The target is an SCP-2 sterol transfer family protein from Mycobacteriales.

Target sequence: MSLSDPGWVEKTSRTIQTDPEFSLEARQAVFNFLLESGDHRYVVSFDRGQIAVRPNPTAADAWDFAVRGTADSWNRYLDKSDPDAEYRDVFGMWLQGPMSVTGDIKSRIVLEGDYRKLFANLQPLYVYLSKLQTV

Starting nanobody, numbered sequentially along its chain: QVQLQESGGGLVQAGGSLRLSCAASGSLSDAIVTGWYRQAPGKQRELVAAILRNGLIIYANSVKGRFTISRDNAANTVYLQMNSLKPEDTAVYYCNVLRLKNETSLGNYWGQGTQVTVSS

Backbone model:
């Protein structure tokens, strides 16, 4: 599966929405996030267990925080056979990286935006992104 | 501002155990991420283990099953229990805390590090 092909939207949304773990963890979650894979962007909307995904968002499409990566990072994350363990867990990709000269970790993905909303919804976000690996 | 002080490093034979402690100058209850990183000579600093606010714990694959991270909120202390140590675990170990500074900014705090040396 590749985030460069919007076919993943229909393939994944119903399956994840009906997944028991996702349904439980996302039952009270209301937020929008930008999922970016290189030049491909999606606004993913959570509304109390329901998911909507809008490909190719415009400036009028609101989102609270972003999860940004290169196409390579996401392709390796979604490839179950990828040999590099540092691409197997999405928050691992966020936290596992070399220290920059300024002391900042150079992550395989970047989390940015409304951090209060992001960290209030950390569990449903994690479950959603993890379920993308299994569809 | 959070000040972090590591302790518990030292020299140990392969197969041995050490417990690292990190005392924080303030409450860790609002930390987004609390964790341990390590840096071996000539290598970049890498994640060892982290506890996230939602209770998720992440371990580097190289330490899974051997290391255990834990936190004592009453003591404002985070621990790393390191068992079955290998020479490859030799590094300076750093405590890390990530907490919300404001709605769009994070505070990222590091200790000075504690040396762990594992002899064969």
């Amino acid at each position: 599966m590749s985030l460069s092909d919007p076919g993943w939207v229909e393939k994944t949304s119903r399956t994840i929405q009906t997944d028991p773990e996702f349904s439980l963890e996302a039952r009270q979650a209301v937020f929008n996030f930008l999922l970016e894979s290189g030049d491909h962007r999606y606004v993913v909307s959570f509304d109390r267990g329901q998911i909507a995904v809008r490909p190719n968002p415009t400036a009028a499409d609101a989102w609270d925080f972003a999860v940004r990566g290169t196409a390579d990072s996401w392709n390796r994350y979604l490839d179950k056979s990828d040999p590099d363990a540092e691409y197997r867990d999405v928050f691992g990709m966020w936290l596992q990286g070399p220290m920059s000269v300024t002391g900042d970790i150079k992550s395989r993905i970047v989390l940015e935006g409304d951090y209060r909303k992001l960290f209030a919804n950390l569990q449903p976000l994690y479950v959603y992104l993890s379920k993308l690996q299994t569809v | 501002q959070v000040q972090l002080q590591e302790s518990g490093g030292g020299l140990v034979q392969a197969g041995g155990s050490l417990r690292l402690s990190c005392a924080a100058s303030g409450s860790l209850s609002d930390a987004i991420v609390t964790g341990w990183y390590r840096q071996a000579p000539g290598k970049q600093r890498e994640l060892v283990a982290a506890i996230l606010r939602n209770g998720l714990i992440i371990y580097a694959n190289s330490v899974k099953g051997r290391f255990t991270i834990s936190r004592d909120n009453a003591a404002n202390t985070v621990y790393l229990q390191m068992n079955s140590l290998k020479p490859e675990d030799t590094a300076v170990y750093y405590c890390n805390v990530l907490r919300l500074k404001n709605e769009t900014s994070l505070g990222n705090y590091w200790g000075q590090g504690t040396q762990v040396t594992v002899s064969s």

All structures and effects on binding described here come from a prediction model, and none from a laboratory measurement.

What happens with L106→F, in the binder's CDR3? Predicted affinity falls sharply. The leucine rests against Y115, in a target helix, whereas the phenylalanine mutant cannot be placed on the target with confidence. Both side chains are hydrophobic, so the trouble may be the shape of the larger, rigid ring. The starting design remains the template, the best design so far, on which each mutant is built.

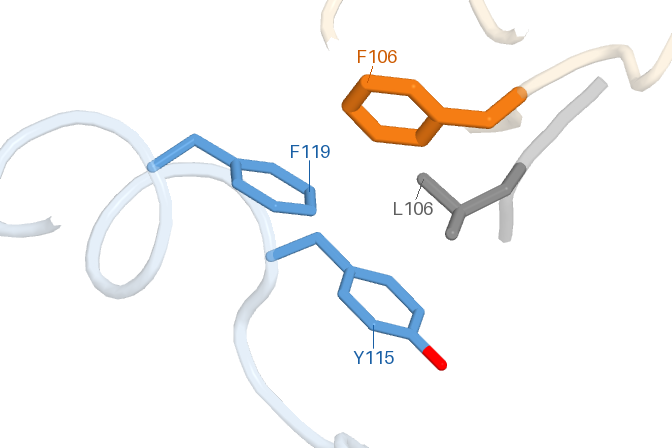
L106→F laid onto the template's pose beside target Y115 and F119, with the old side chain gray, the new one orange and target residues blue. These views use one predicted model apiece and draw its polar contacts as dashes; some don't hold up in repeat predictions, and the text doesn't count them.

How does L56→E, in CDR2, compare? It is far inferior by the score. The binder's leucine lies against two aromatic target residues, F91 and Y126, and with glutamate no reliable pose emerges. A charge is probably costly here, since it would have to shed water to sit among those rings.

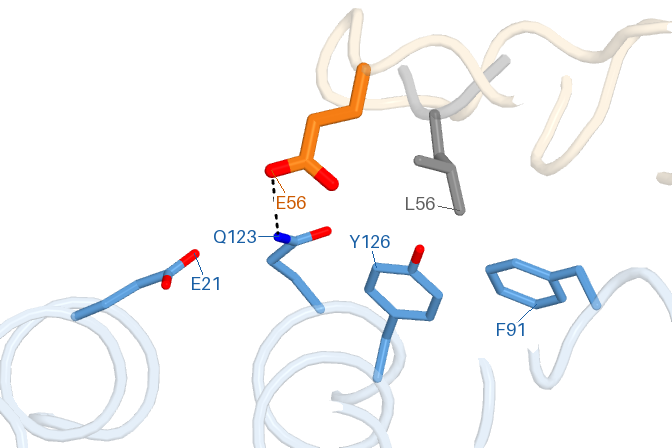
L56→E with target E21, F91, Q123 and Y126.

What does L100→T do in CDR3? It brings a steep fall in predicted affinity. Like L106, the binder's L100 leans on target Y115, and the mutant again has no dependable placement. Threonine is shorter and more polar, so it may cover the ring too poorly.

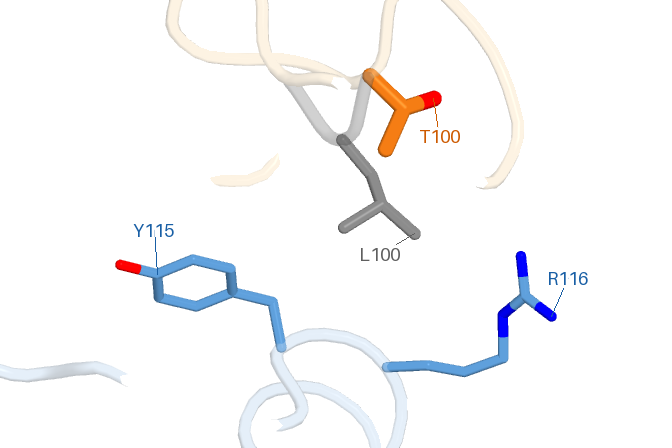
L100→T laid onto the template's pose, near target Y115 and R116.

And S105→E, in the same loop? Predicted affinity rises greatly, and this mutant becomes the template. Serine only grazes target Y115, and glutamate does no more, so the contacts leave the gain unexplained.

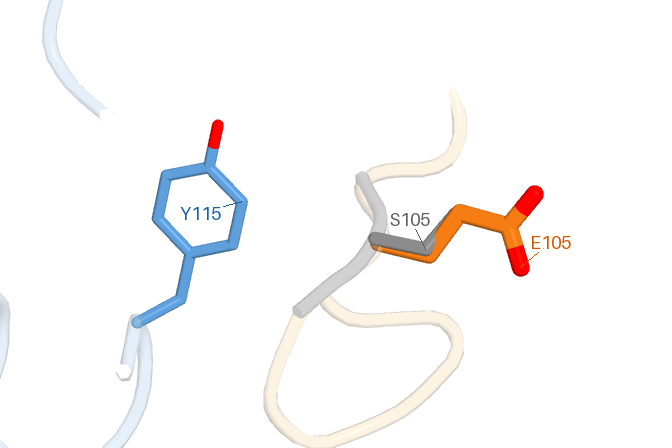
S105→E beside target Y115.

What comes of T104→I, one position earlier in CDR3? Predicted affinity falls, and the template stands. Threonine brushes target G113 and Y115, while isoleucine brushes only Y115. The added hydrophobic bulk finds no close packing, though so small a difference in contacts hardly accounts for the loss.

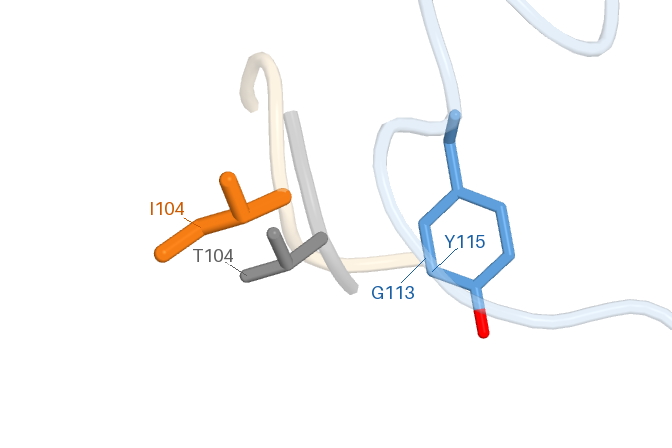
T104→I with target G113 and Y115.

How does the binder respond to I32→V, in CDR1? The mutant is superior by the score and takes over as the template. Valine keeps isoleucine's contact with F119, in a target helix, and the binder's neighboring V33 now reaches that ring too, although its I58 loses contact with target G92. Removing one carbon may let CDR1 settle more snugly around the ring.

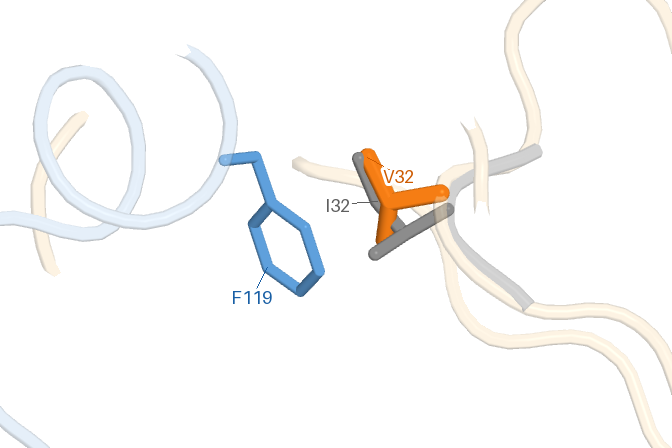
I32→V next to target F119.

What is the combined effect of L98→R + E103→P + T104→V, all in CDR3? Predicted affinity holds about level, so none is kept. Arginine lightly touches target W94 and L95, where leucine skimmed only L95, and valine repeats threonine's faint contacts with target G113 and Y115. Proline removes a negative charge near the target's D114 while preserving the backbone hydrogen bond to Y115 and the packing against R116. The binder's V33 loses target F119. The changes could each be neutral, or could cancel out.

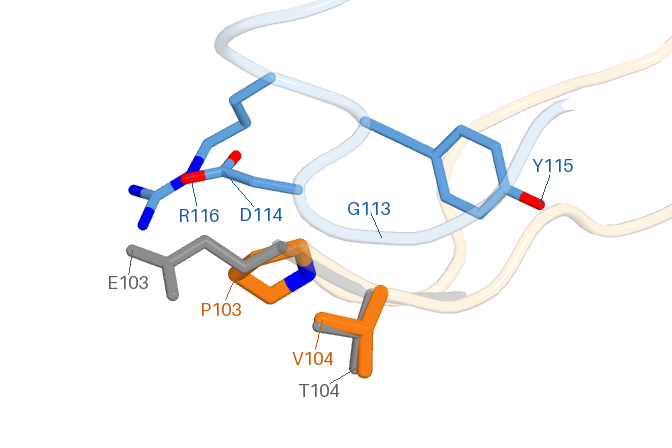
E103→P + T104→V with target G113, D114, Y115 and R116.

Where does N54→E in CDR2, joined with L100→R + L106→V in CDR3, leave the design? It ends up far inferior by the score, with no trustworthy pose. In the template, N54 packs against target L122 and hydrogen-bonds to Q123, L100 meets Y115, and L106 meets both Y115 and F119. Two new charges and a shortened side chain could disturb all of these, and no single change can be blamed.

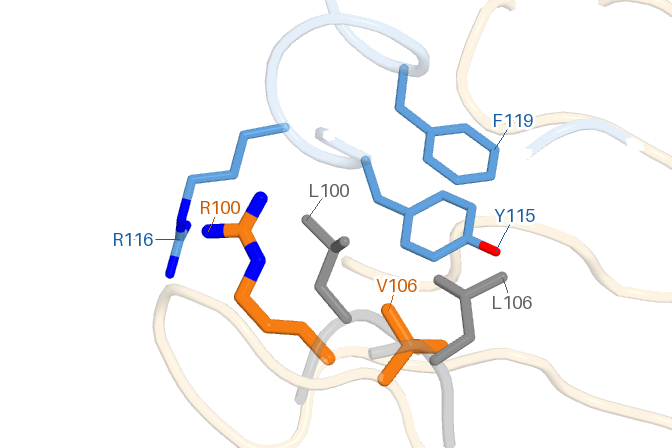
L106→V + L100→R laid onto the template's pose, near target Y115, R116 and F119.

What about L106→H alone, in CDR3? Predicted affinity falls a long way. Leucine bridges target Y115 and F119, but the histidine mutant finds no convincing position on the target. Taken with the phenylalanine result, this suggests that a flat ring, polar or not, is a poor substitute for leucine's branched shape.

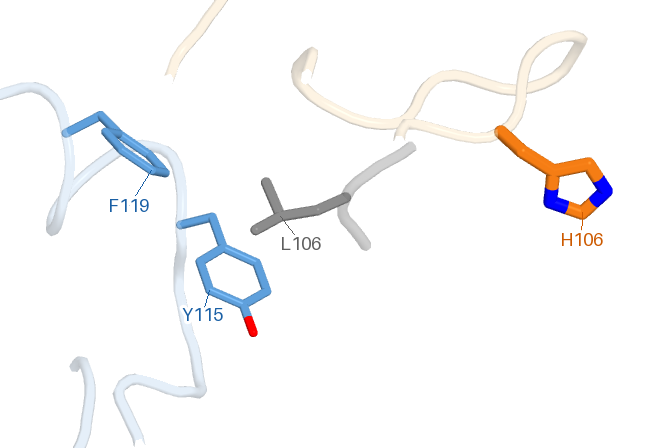
L106→H laid onto the template's pose, beside target Y115 and F119.

How does V32→D + L52→M + L56→V, spanning CDR1 and CDR2, fare? Predicted affinity falls, and the pose shifts. Aspartate still lies against target F119, but methionine keeps only L122 of leucine's two partners, F91 and L122, and valine trades target F91 and Y126 for Q123.

The binder's L47 picks up target D89 and F91, and its I58 picks up Y126. However, its V33 leaves target W94 and L95, and its framework Y37 loses a hydrogen bond to the L95 backbone. Loosening CDR2's hold on F91 may contribute to the slide, though the three effects cannot be separated.

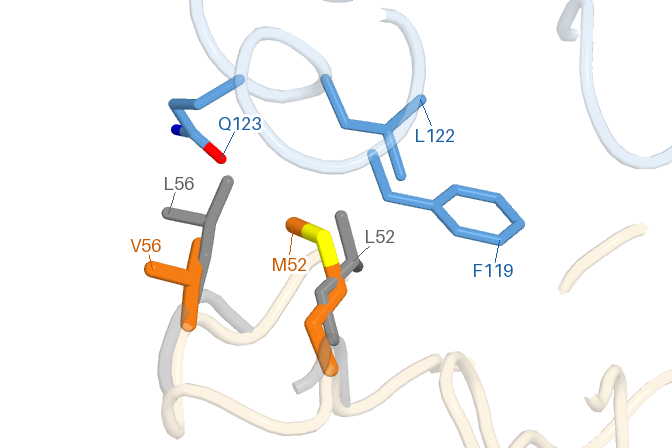
L52→M + L56→V with the old binder laid onto the new pose, near target F119, L122 and Q123.

What follows from L52→F + I58→V in CDR2, plus L106→E in CDR3? This mutant is inferior by the score. Phenylalanine retains target F91 and L122 and adds W94, L95 and F119, while valine touches target D89 as isoleucine did. Glutamate keeps target Y115 but gives up F119, which the binder's L100 now reaches. Meanwhile, the binder's V33 loses target W94, and its N54 loses both L122 and the hydrogen bond to Q123. The ring may displace its neighbors, or the new charge may be the cost; either way, wider contact at one position does not ensure a better interface.

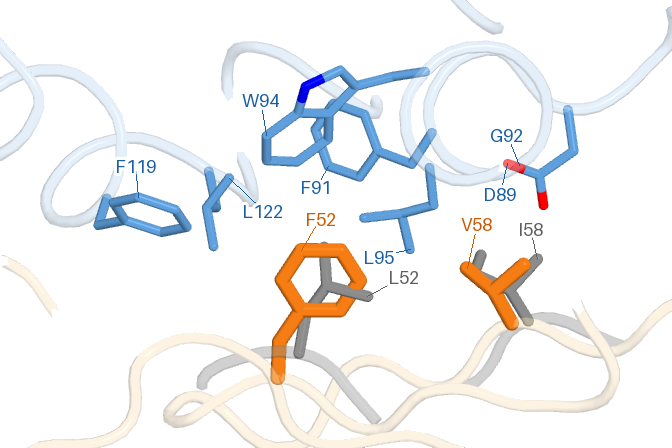
L52→F + I58→V among target D89, F91, G92, W94, L95, F119 and L122.

What does E103→P do by itself in CDR3? Predicted affinity is essentially unchanged, and the template stays. The charge near target D114 disappears, as does the packing against R116, but the backbone hydrogen bond to Y115 survives. This position seems to work mainly through its backbone.

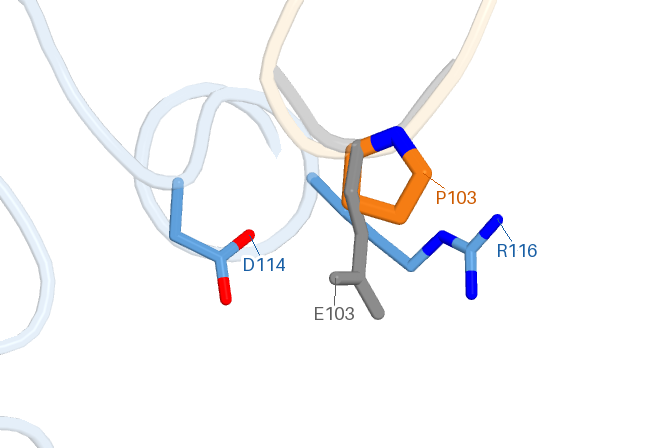
E103→P with target D114 and R116.

How does V32→I + N54→S + E103→D, one change in each CDR, turn out? Predicted affinity falls. Isoleucine still meets target F119, but the binder's V33 no longer does, undoing the earlier gain. Serine barely reaches target Q123, giving up asparagine's hydrogen bond there and its packing on L122. Aspartate keeps the backbone bond to target Y115 and forms a salt bridge with R116, which apparently cannot offset the losses.

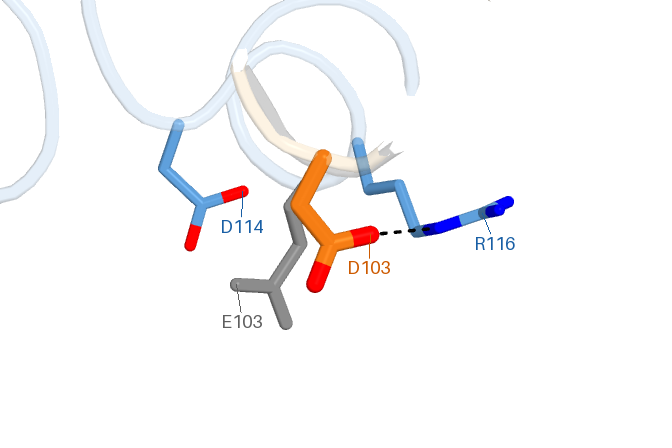
E103→D with target D114 and R116.

What is the effect of R53→K, in CDR2? By the score, mutant and template are about even, so arginine stays. It only skims target L122, and lysine skims F119 and L122. Swapping one long, positive side chain for another plausibly matters little where contact is so light.

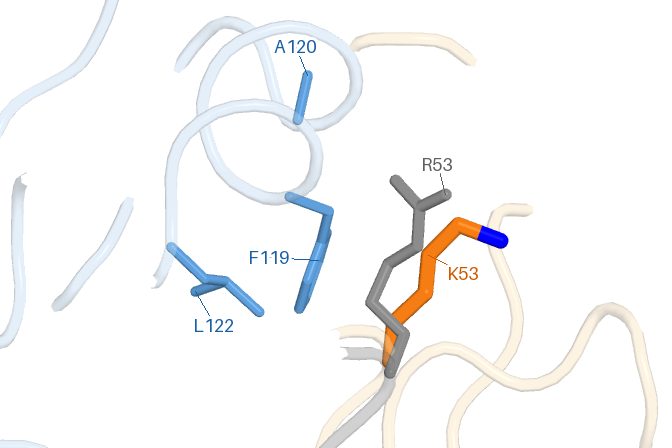
R53→K near target F119, A120 and L122.

What happens when I58→T in CDR2 accompanies E103→P + N108→Q in CDR3? Predicted affinity rises, and all three enter the template. Where isoleucine simply rested on target D89, threonine hydrogen-bonds to it and to the backbone of G92, which it also packs against. Asparagine had no steady partner, but the longer glutamine lies against target M99 and hydrogen-bonds to its backbone. Proline preserves the contacts with target Y115 and R116.

The binder's framework adjusts too: L47 and A60 meet target Y87, and N61 bonds to the A85 backbone, while L47 loses a backbone bond to Q96. In CDR1, V33 loses target W94. Since E103→P alone was neutral, the new polar contacts with the target's loops are the likelier source of the gain, though neither I58→T nor N108→Q is tested alone.

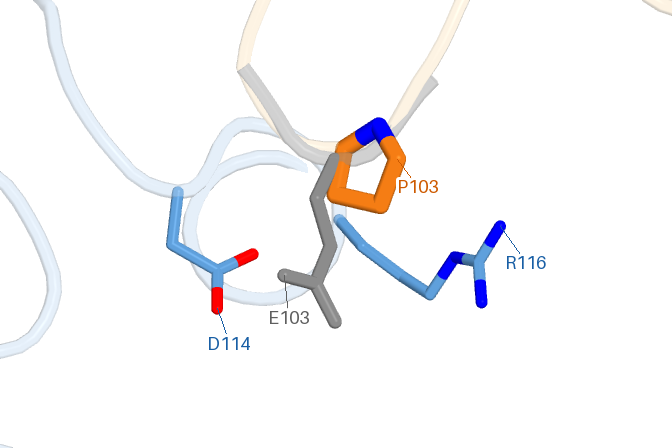
E103→P with target D114 and R116.

And what of V32→G, in CDR1? The result is a large fall in predicted affinity. Valine sits against target F119, which glycine scarcely touches. The binder's R53 moves onto that ring and its V33 regains target W94, but L47 and A60 lose their contacts with target Y87. Removing the side chain probably leaves a gap and loosens the loop, with effects reaching the framework.

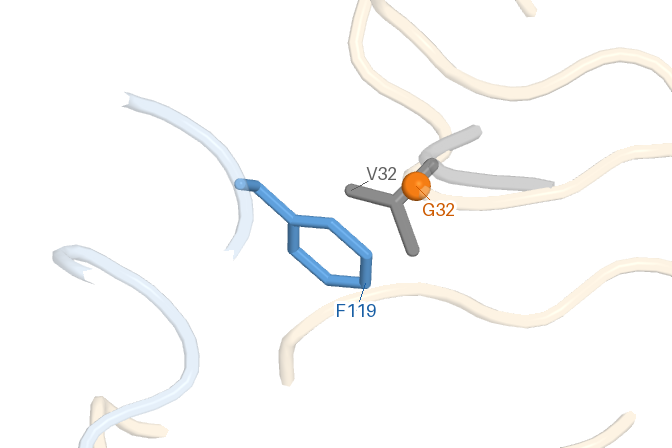
V32→G beside target F119.

The best design overall carries I32→V + I58→T + E103→P + S105→E + N108→Q. It is far superior to the start by the score, and its interface is predicted with confidence.

Final sequence: QVQLQESGGGLVQAGGSLRLSCAASGSLSDAVVTGWYRQAPGKQRELVAAILRNGLITYANSVKGRFTISRDNAANTVYLQMNSLKPEDTAVYYCNVLRLKNPTELGQYWGQGTQVTVSS

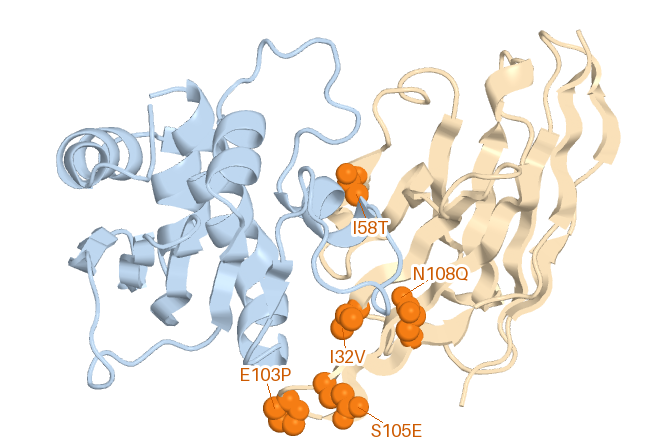
The whole final complex, with the target pale blue, the binder pale orange and side chains that differ from the start as orange spheres.

The predictions favor a binder that covers this target's hydrophobic helical surface with aliphatic side chains of the right size. That means binder L100 and L106 on target Y115, V32 and V33 on F119, L52 on F91 and L122, and L56 on F91 and Y126. At binder position 32, valine does better than either isoleucine or glycine.

Around that core, the favored design makes hydrogen bonds from binder N54 to target Q123, T58 to D89 and G92, Q108 to M99, and framework Y37 to L95, while its L47, A60 and N61 hold the target loop from A85 to Y87. Binder position 103 keeps a backbone bond to target Y115 with either glutamate or proline, and position 53 accepts arginine or lysine. Glutamate is strongly preferred to serine at 105, for reasons the contacts do not reveal.

The changes to avoid, by these predictions, are phenylalanine or histidine at binder position 106, glutamate at 56, threonine at 100, glycine at 32 and, less severely, isoleucine at 104.